# Fitting a minibinder to a bacterial UPF0235 protein

The surface covered by this binder takes in short stretches of helix and the neighbouring strands of E6K62_05540, a bacterial UPF0235 protein. It mixes small and hydrophobic side chains with exposed backbone and a few charges. The binder was a helical miniprotein of 63 residues.

Target sequence: MMSPATGKRAAEPYVTISIRVQPRASRNAVVGWTGDSLNIRLMAPPVEGAANASCLKFLADLLDVPSLQLAILHGERSRQKVVRITGLSQEEVYARLKVPHTTLAPGGRGKG

Starting binder: PNYSDEEVRYAYRQAIRAGEADDPALLRNVKDYLKYNLKMSDAEVEAFFQRAQKEGGFEFPLQ

Folding the sequences together gives this model.
């Protein structure tokens, strides 16, 4: 991927996932996909930054990467968020979440 | 403190990367990580970024 930012250190390559957070849960859990958005349940923390930190830690633990390899690109104040992930490919992200996603499955129904 | 030297060093490296790459999303995540995951006080967070700014040669937009 070519970058026009010639005077600055190039950013690390990354992938993104869209997530939707369901607050007020009794525990953190993955629910599943709706389209390309991953639904997760989070226990409801009291403060926006704390909620975001909890969200990224939960996702990082699922992905088995350090939590600062994740960041929220969009939706810091929204249940619908776009999360950036460095250090993994898109295929690795989907595989580690262990939740079926037909878009990336190599043995999709069309082979059938 | 509720954090280890290893956690702080890891966060420090990520803060420097955020400054070098001009990466505000990573910078916000480092700030939230220090405050909410490591439970640093506001004064500890400020001191962390003052040190990173001095050694990294850049300025952070701190609140």
């Amino acid at each position: 991927m070519m970058s026009p930012a010639t005077g600055k250190r190039a950013a690390e390559p990354y992938v993104t996932i869209s997530i939707r957070v369901q607050p007020r849960a009794s525990r953190n859990a993955v629910v599943g996909w709706t389209g390309d958005s991953l639904n997760i349940r989070l226990m409801a923390p009291p403060v926006e930054g704390a909620a975001n930190a909890s969200c990224l830690k939960f996702l990082a633990d699922l992905l088995d990467v350090p939590s600062l390899q994740l960041a929220i690109l969009h939706g810091e104040r929204s249940r619908q968020k776009v999360v950036r992930i460095t250090g993994l490919s898109q295929e690795e992200v989907y595989a580690r979440l262990k939740v079926p996603h037909t878009t990336l499955a190599p043995g999709g129904r069309g082979k059938g | 403190p509720n954090y280890s030297d290893e956690e702080v060093r890891y966060a420090y490296r990520q803060a420097i990367r955020a400054g070098e790459a001009d990466d505000p999303a990573l910078l916000r995540n480092v700030k939230d990580y220090l405050k909410y995951n490591l439970k640093m006080s506001d004064a500890e967070v400020e001191a962390f970024f003052q040190r990173a700014q001095k050694e990294g040669g850049f300025e952070f937009p701190l609140q």

Every structure here was computed, and every verdict came from scoring a predicted interface, with nothing measured.

At the start, the binder's Y10, Q14, N29, V30 and Y33 gathered around target L68. On the binder's second helix, N29 hydrogen-bonded to the backbone of target S67 and L70, while D32 and Y36 lay against target G49. Salt bridges joined the binder's R17, E20, D23 and R28 to target E12, R9, R84 and E76, respectively.

## The second helix and the loop before it

Trial 1 made D23T + A25F + Y36V + N37P, and was far inferior to the starting design by the score. The variant had no reliable predicted placement on the target. Threonine could not replace D23's salt bridge to target R84, and valine offered less surface than Y36 had laid on target G49 and A50. Proline may also have disrupted the helix.

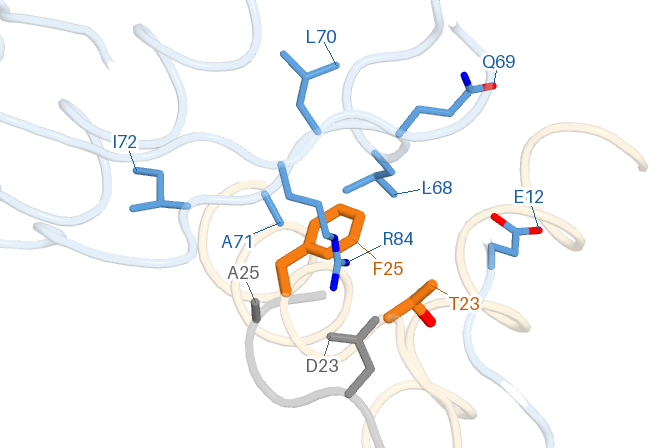
A25F and D23T overlaid on the earlier pose near target A71, I72 and R84, with old side chains gray, new ones orange and target residues blue. Dashes in these pictures mark polar contacts in a single prediction; some don't hold up in repeat predictions, and the text doesn't count them.

Trial 2, D22P + D23N + D32R + Y36F, also scored as far inferior, and its position on the target was uncertain. D22 had made no lasting contact, and phenylalanine kept the ring at 36. Likelier costs were losing the charge that paired with target R84 or putting a long arginine against target G49.

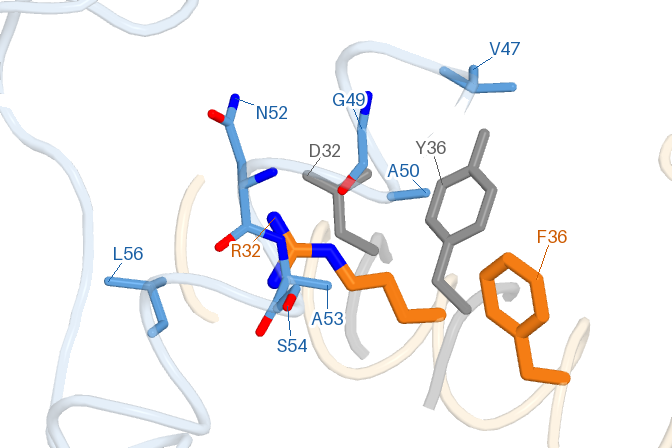
Y36F and D32R overlaid on the earlier pose beside target G49, A50 and A53.

With D23E + N29E, trial 3 was inferior by a wide margin. No dependable pose emerged. N29 had nestled against target L56, L68 and A71 while hydrogen-bonding to backbone. Glutamate is longer, charged and lacks an amide hydrogen donor, so it probably suited that sheltered spot poorly, although the longer acid at 23 may have contributed.

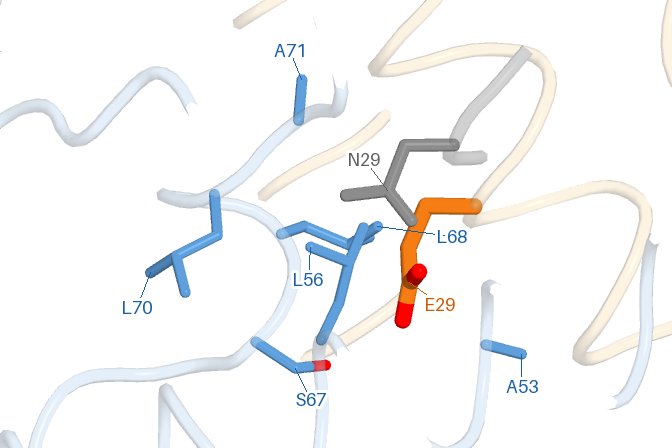
N29E overlaid on the earlier pose among target L56, S67, L70 and A71.

Trial 4 introduced D32Y + Y36M, and the score judged it much inferior. Y32 kept the contact with target G49 and added packing and a hydrogen bond to target N52. M36 touched target A53 instead of G49 and A50. A flat ring can lie close to such small residues, and its loss may have outweighed the new bond.

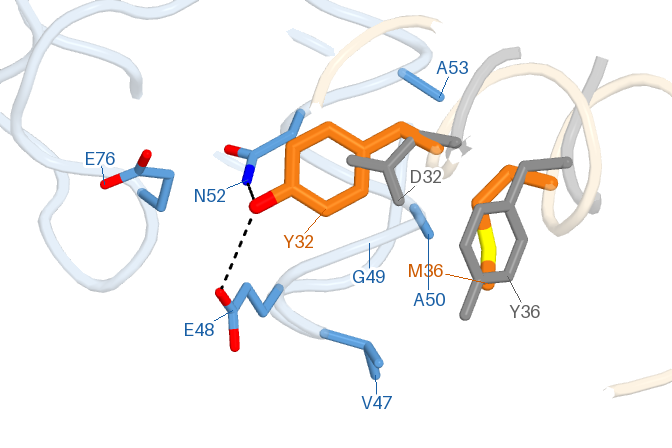
D32Y and Y36M beside target G49, A50, N52 and A53.

## Where the first and second helices meet the target

Trial 5 combined Y10F + R17M + E20D + Y33M and proved far inferior. The prediction could not settle on a binding arrangement. Y10 had rested on target P66 and L68, and Y33 on L68, so both sides of that cluster changed. Methionine also removed the charge paired with target E12, while aspartate shortened the reach toward target R9.

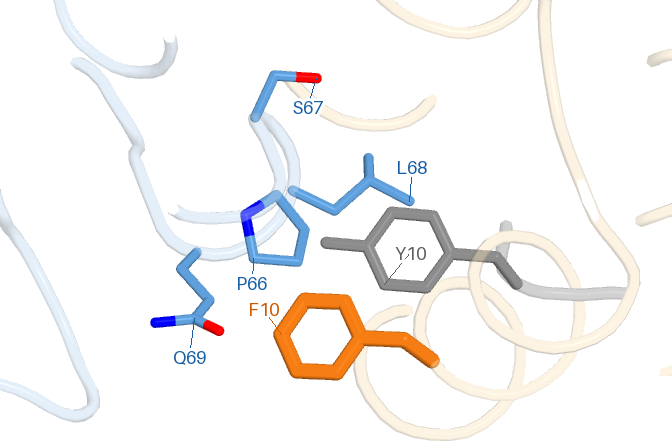
Y10F near target P66 and L68.

In trial 6, E20M + N29S + D32E + N37D gave a markedly inferior score, again without a trustworthy pose. Serine may have been too short to reproduce N29's packing and backbone hydrogen bonds. Methionine could not pair with target R9 as E20 had, and position 37 brought a charge near target A53.

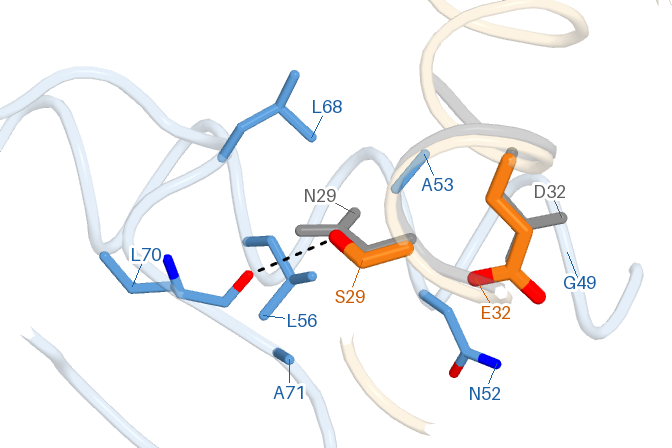
N29S and D32E near target G49, L56, L70 and A71.

Trial 7 tested A11V + A25S, which was inferior by the score. Both alanines had only grazed the target. V11 now packed against target L68 and S25 hydrogen-bonded to the backbone of target I72, while the binder's E20 lost its packing on target R9. These contacts do not clearly explain the decline.

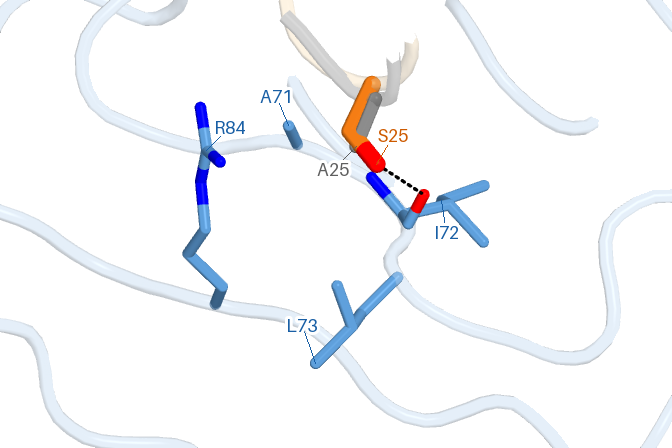
A25S beside target A71, I72, L73 and R84.

## Along the second helix

Trial 8 brought D32N + Y36R and came out far inferior. The binder could not be placed with confidence. Asparagine preserved the size of D32 but removed its charge, and arginine replaced the ring over target G49 and A50. A flexible, charged side chain plausibly made a poor cover for that small nonpolar patch.

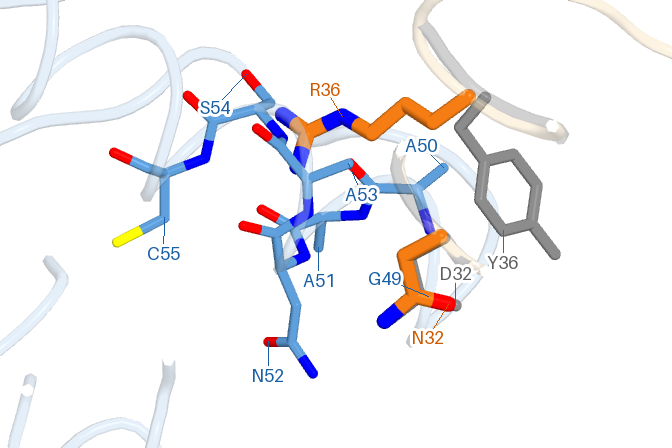
Y36R and D32N overlaid on the earlier pose near target G49, A50 and A53.

For trial 9, N29D + D32N, the score was again much inferior and the pose unresolved. The swap preserved overall charge but moved the acid to the position facing the backbone of target S67 and L70. Aspartate has nearly asparagine's shape yet cannot donate a side-chain hydrogen bond to a carbonyl. That is a plausible cause, though D32N was not tested alone.

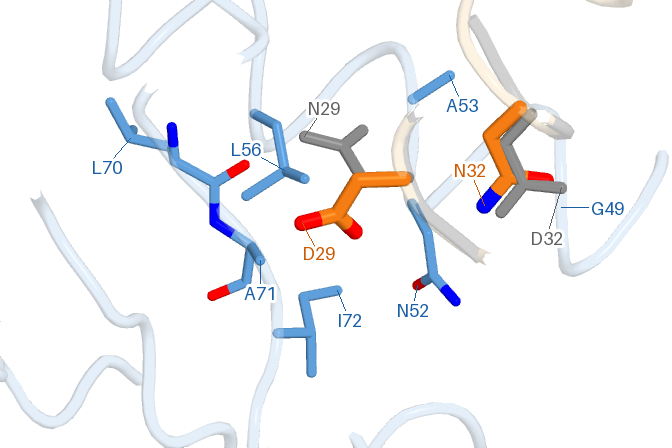
N29D and D32N overlaid on the earlier pose near target G49, L56 and L70.

Trial 10 carried E20D + A25L + D32L + N37H and was heavily inferior, with no convincing docking arrangement. A25 had sat just against the target strand at A71 to L73, where leucine may have been too bulky. Changes opposite target R9, G49 and A53 left other explanations open.

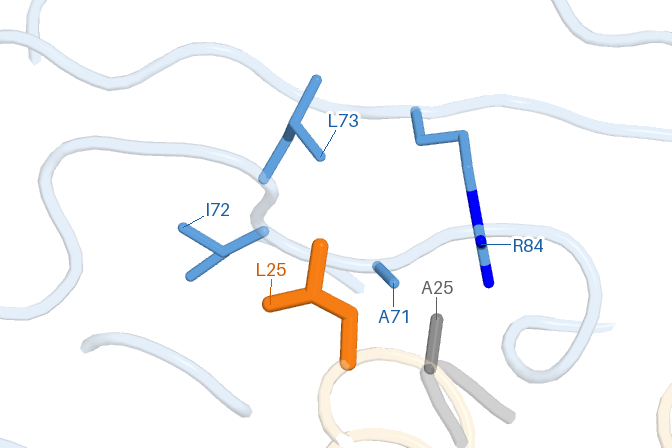
A25L facing target A71, I72, L73 and R84.

Trial 11 paired R17L + N37D and scored as far inferior. Its placement was also uncertain. Leucine could not keep R17's salt bridge with target E12. N37 had only brushed target A53, K57 and S67, and although an acid might have paired with that lysine, no benefit was apparent.

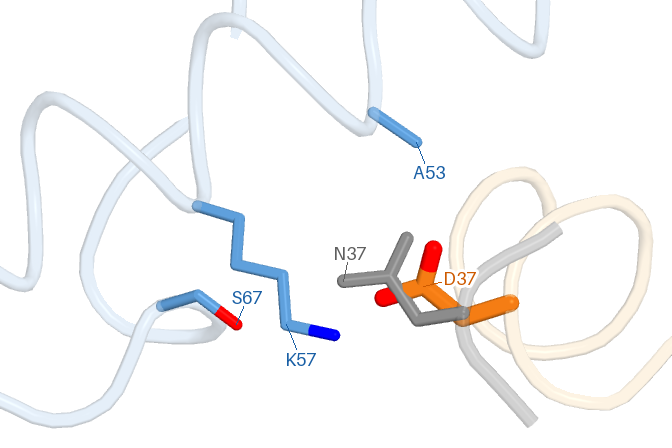
N37D near target A53, K57 and S67.

Trial 12 made Q14V + N37L, which was superior by the score and became the best design so far. V14 kept the contact with target L68, and L37 packed against target A53 and K57, which asparagine had scarcely reached. Leucine probably suited the alanine methyl group and the hydrocarbon stem of the lysine, though valine may share the credit. The gain came even as the binder's E20 lost its hold on target R9 and N29 its packing on target L68.

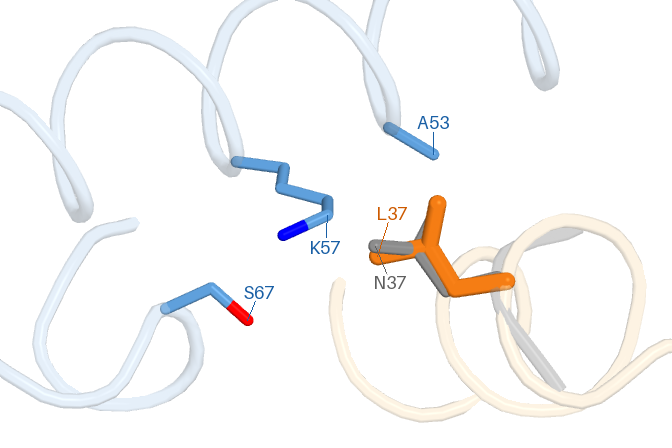
N37L beside target A53, K57 and S67.

## Around target L68

Trial 13 added L26I + Y33F, and was far inferior to the new best design so far. F33 still lay on target L68, but I26 only skimmed target A71, where leucine had also brushed L68, L70 and R84. The binder shifted, losing D23's salt bridge to target R84, R28's packing on target E76 and N29's hydrogen bond to target S67. Even conservative substitutions here apparently altered how the helix sat.

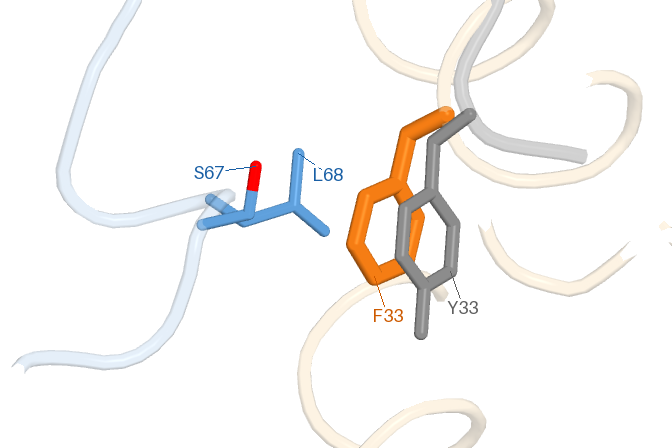
Y33F next to target S67 and L68.

Trial 14, V30M + L37F, received a greatly inferior score. M30 packed on target L68, by then only lightly touched by valine, while F37 kept target K57 but lost A53. The binder's N29 again lost its bond to the backbone of target S67, suggesting that the extra bulk disturbed the close fit.

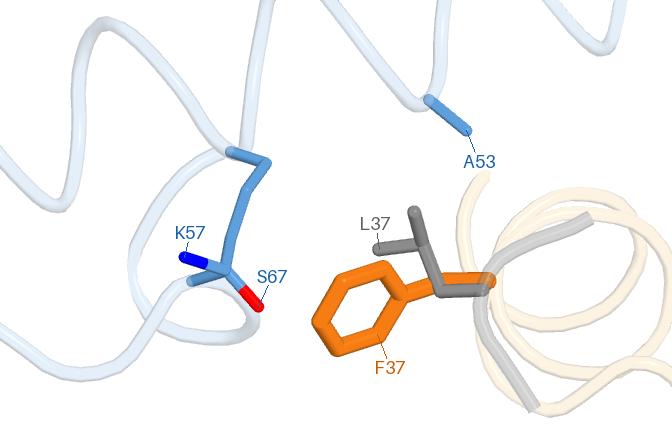
L37F near target A53, K57 and S67.

## The rim and the positions beyond it

In trial 15, E20K + A21D + E46A + G56Y was superior by the score, and all four substitutions were carried forward. E20 had been barely in reach of target K8, and K20 made no stable contact. D21 formed a new salt bridge with target R9, and the binder's R28 regained its hydrogen bond to the backbone of target I72. Moving the acid may have helped. A46 and Y56, on the third helix, stayed off the target, though replacing glycine can stabilize a helix.

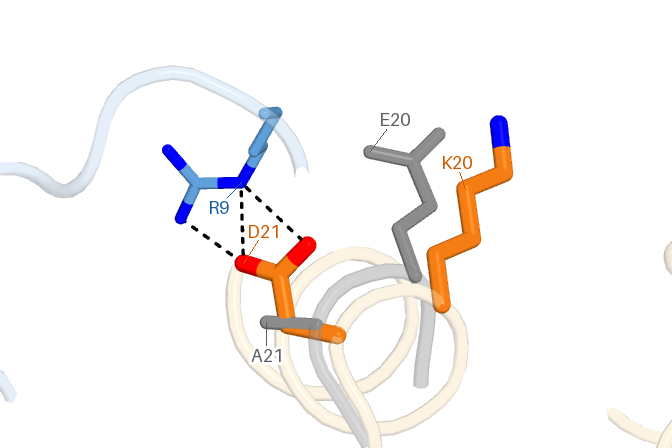
A21D and E20K near target R9.

Trial 16 applied P24Q + P61K and was superior in turn, becoming the best design so far. Neither position held a steady contact with the target before or after. Removing the prolines may have changed the binder's own conformation, but the contacts offer no explanation.

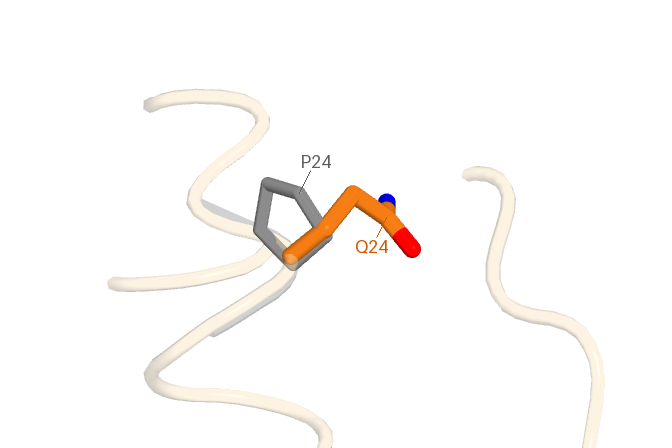
P24Q, with no target residue close enough to be drawn.

## The side chains facing target L68 and the strands

Trial 17 introduced L26A + Y33V and was far inferior by the score. V33 still contacted target L68, while A26 lost leucine's light touch on target L68 and L70. The binder's R17 regained its salt bridge with target E12, and V30 packed on target L68. Those gains may not have compensated for shrinking both side chains.

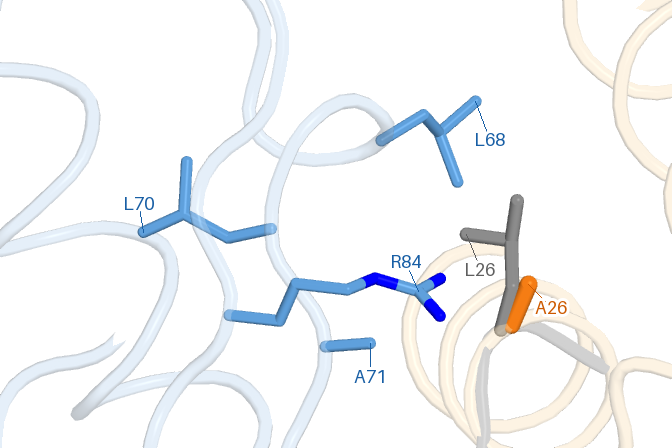
L26A near target L68, L70, A71 and R84.

With Y10Q + D23A + Y33E + L37D, trial 18 ended up much inferior, and no credible pose was predicted. Polar or charged groups replaced the rings around target P66 and L68 and the leucine on target A53 and K57. Alanine also removed the partner of target R84, so several supports probably failed together.

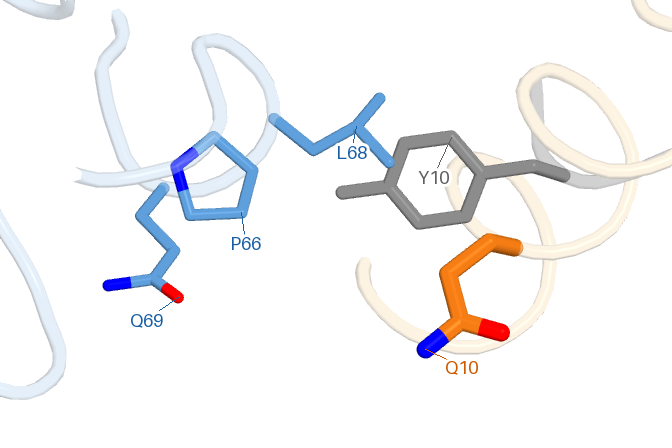
Y10Q beside target P66, L68 and Q69.

Trial 19 tested A11M + L26R, and the score rated it far inferior. M11 and N29 gained packing on target L68, but Y10 lost target P66. Where leucine had made only light contacts, R26 hydrogen-bonded to target T86 and the backbone of target L68. It also brought a positive charge close to target R84, and repulsion may have offset those bonds.

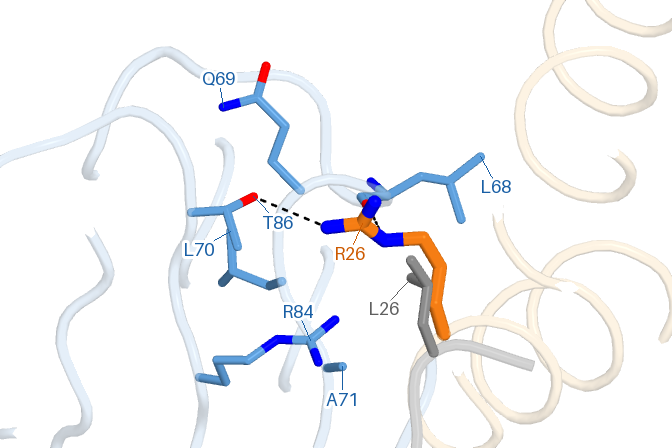
R26 in place of L26, among target L68, R84 and T86.

## What this surface asks of a binder

The best design overall came from trial 16 and was far superior to the start by the score, with a confidently predicted interface. It carried Q14V + E20K + A21D + P24Q + N37L + E46A + G56Y + P61K.

Final binder: PNYSDEEVRYAYRVAIRAGKDDDQALLRNVKDYLKYLLKMSDAEVAAFFQRAQKEYGFEFKLQ

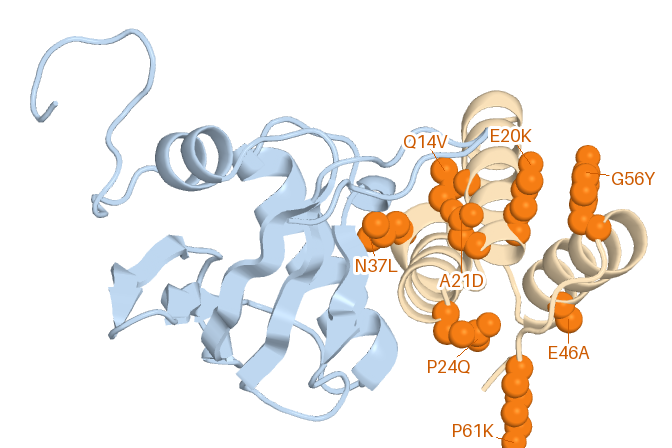
The final complex, with the target pale blue, the binder pale orange and side chains that differ from the start as orange spheres.

Every trial changed several positions, so preferences for individual residues remain inferences. The predictions favor a nonpolar collar around target L68, formed by the binder's Y10, V14 and Y33. They also favor Y36 lying over target G49, A50 and A53, with D32 alongside and L37 against target A53 and K57.

In the middle, the favored binder keeps N29, a neutral amide that bonds to the backbone of target S67 and L70. A small A25 fits against target L73, and leucine remains the preferred residue at 26 despite its light contacts. At the edges, D23 pairs with target R84, while R28 pairs with target E76 and bonds to the backbone of target I72. The bridge from D21 to target R9 looks less secure, as it was not among the final model's steady contacts.

The predictions argue against an acid at binder position 29 or 37, extra bulk at 11, 25 or 30, a positive charge beside target R84, and replacing the tyrosines at 10, 33 and 36. Added contacts often came with inferior scores, so the modelled preference is for snug nonpolar packing that leaves N29's backbone hydrogen bonds intact.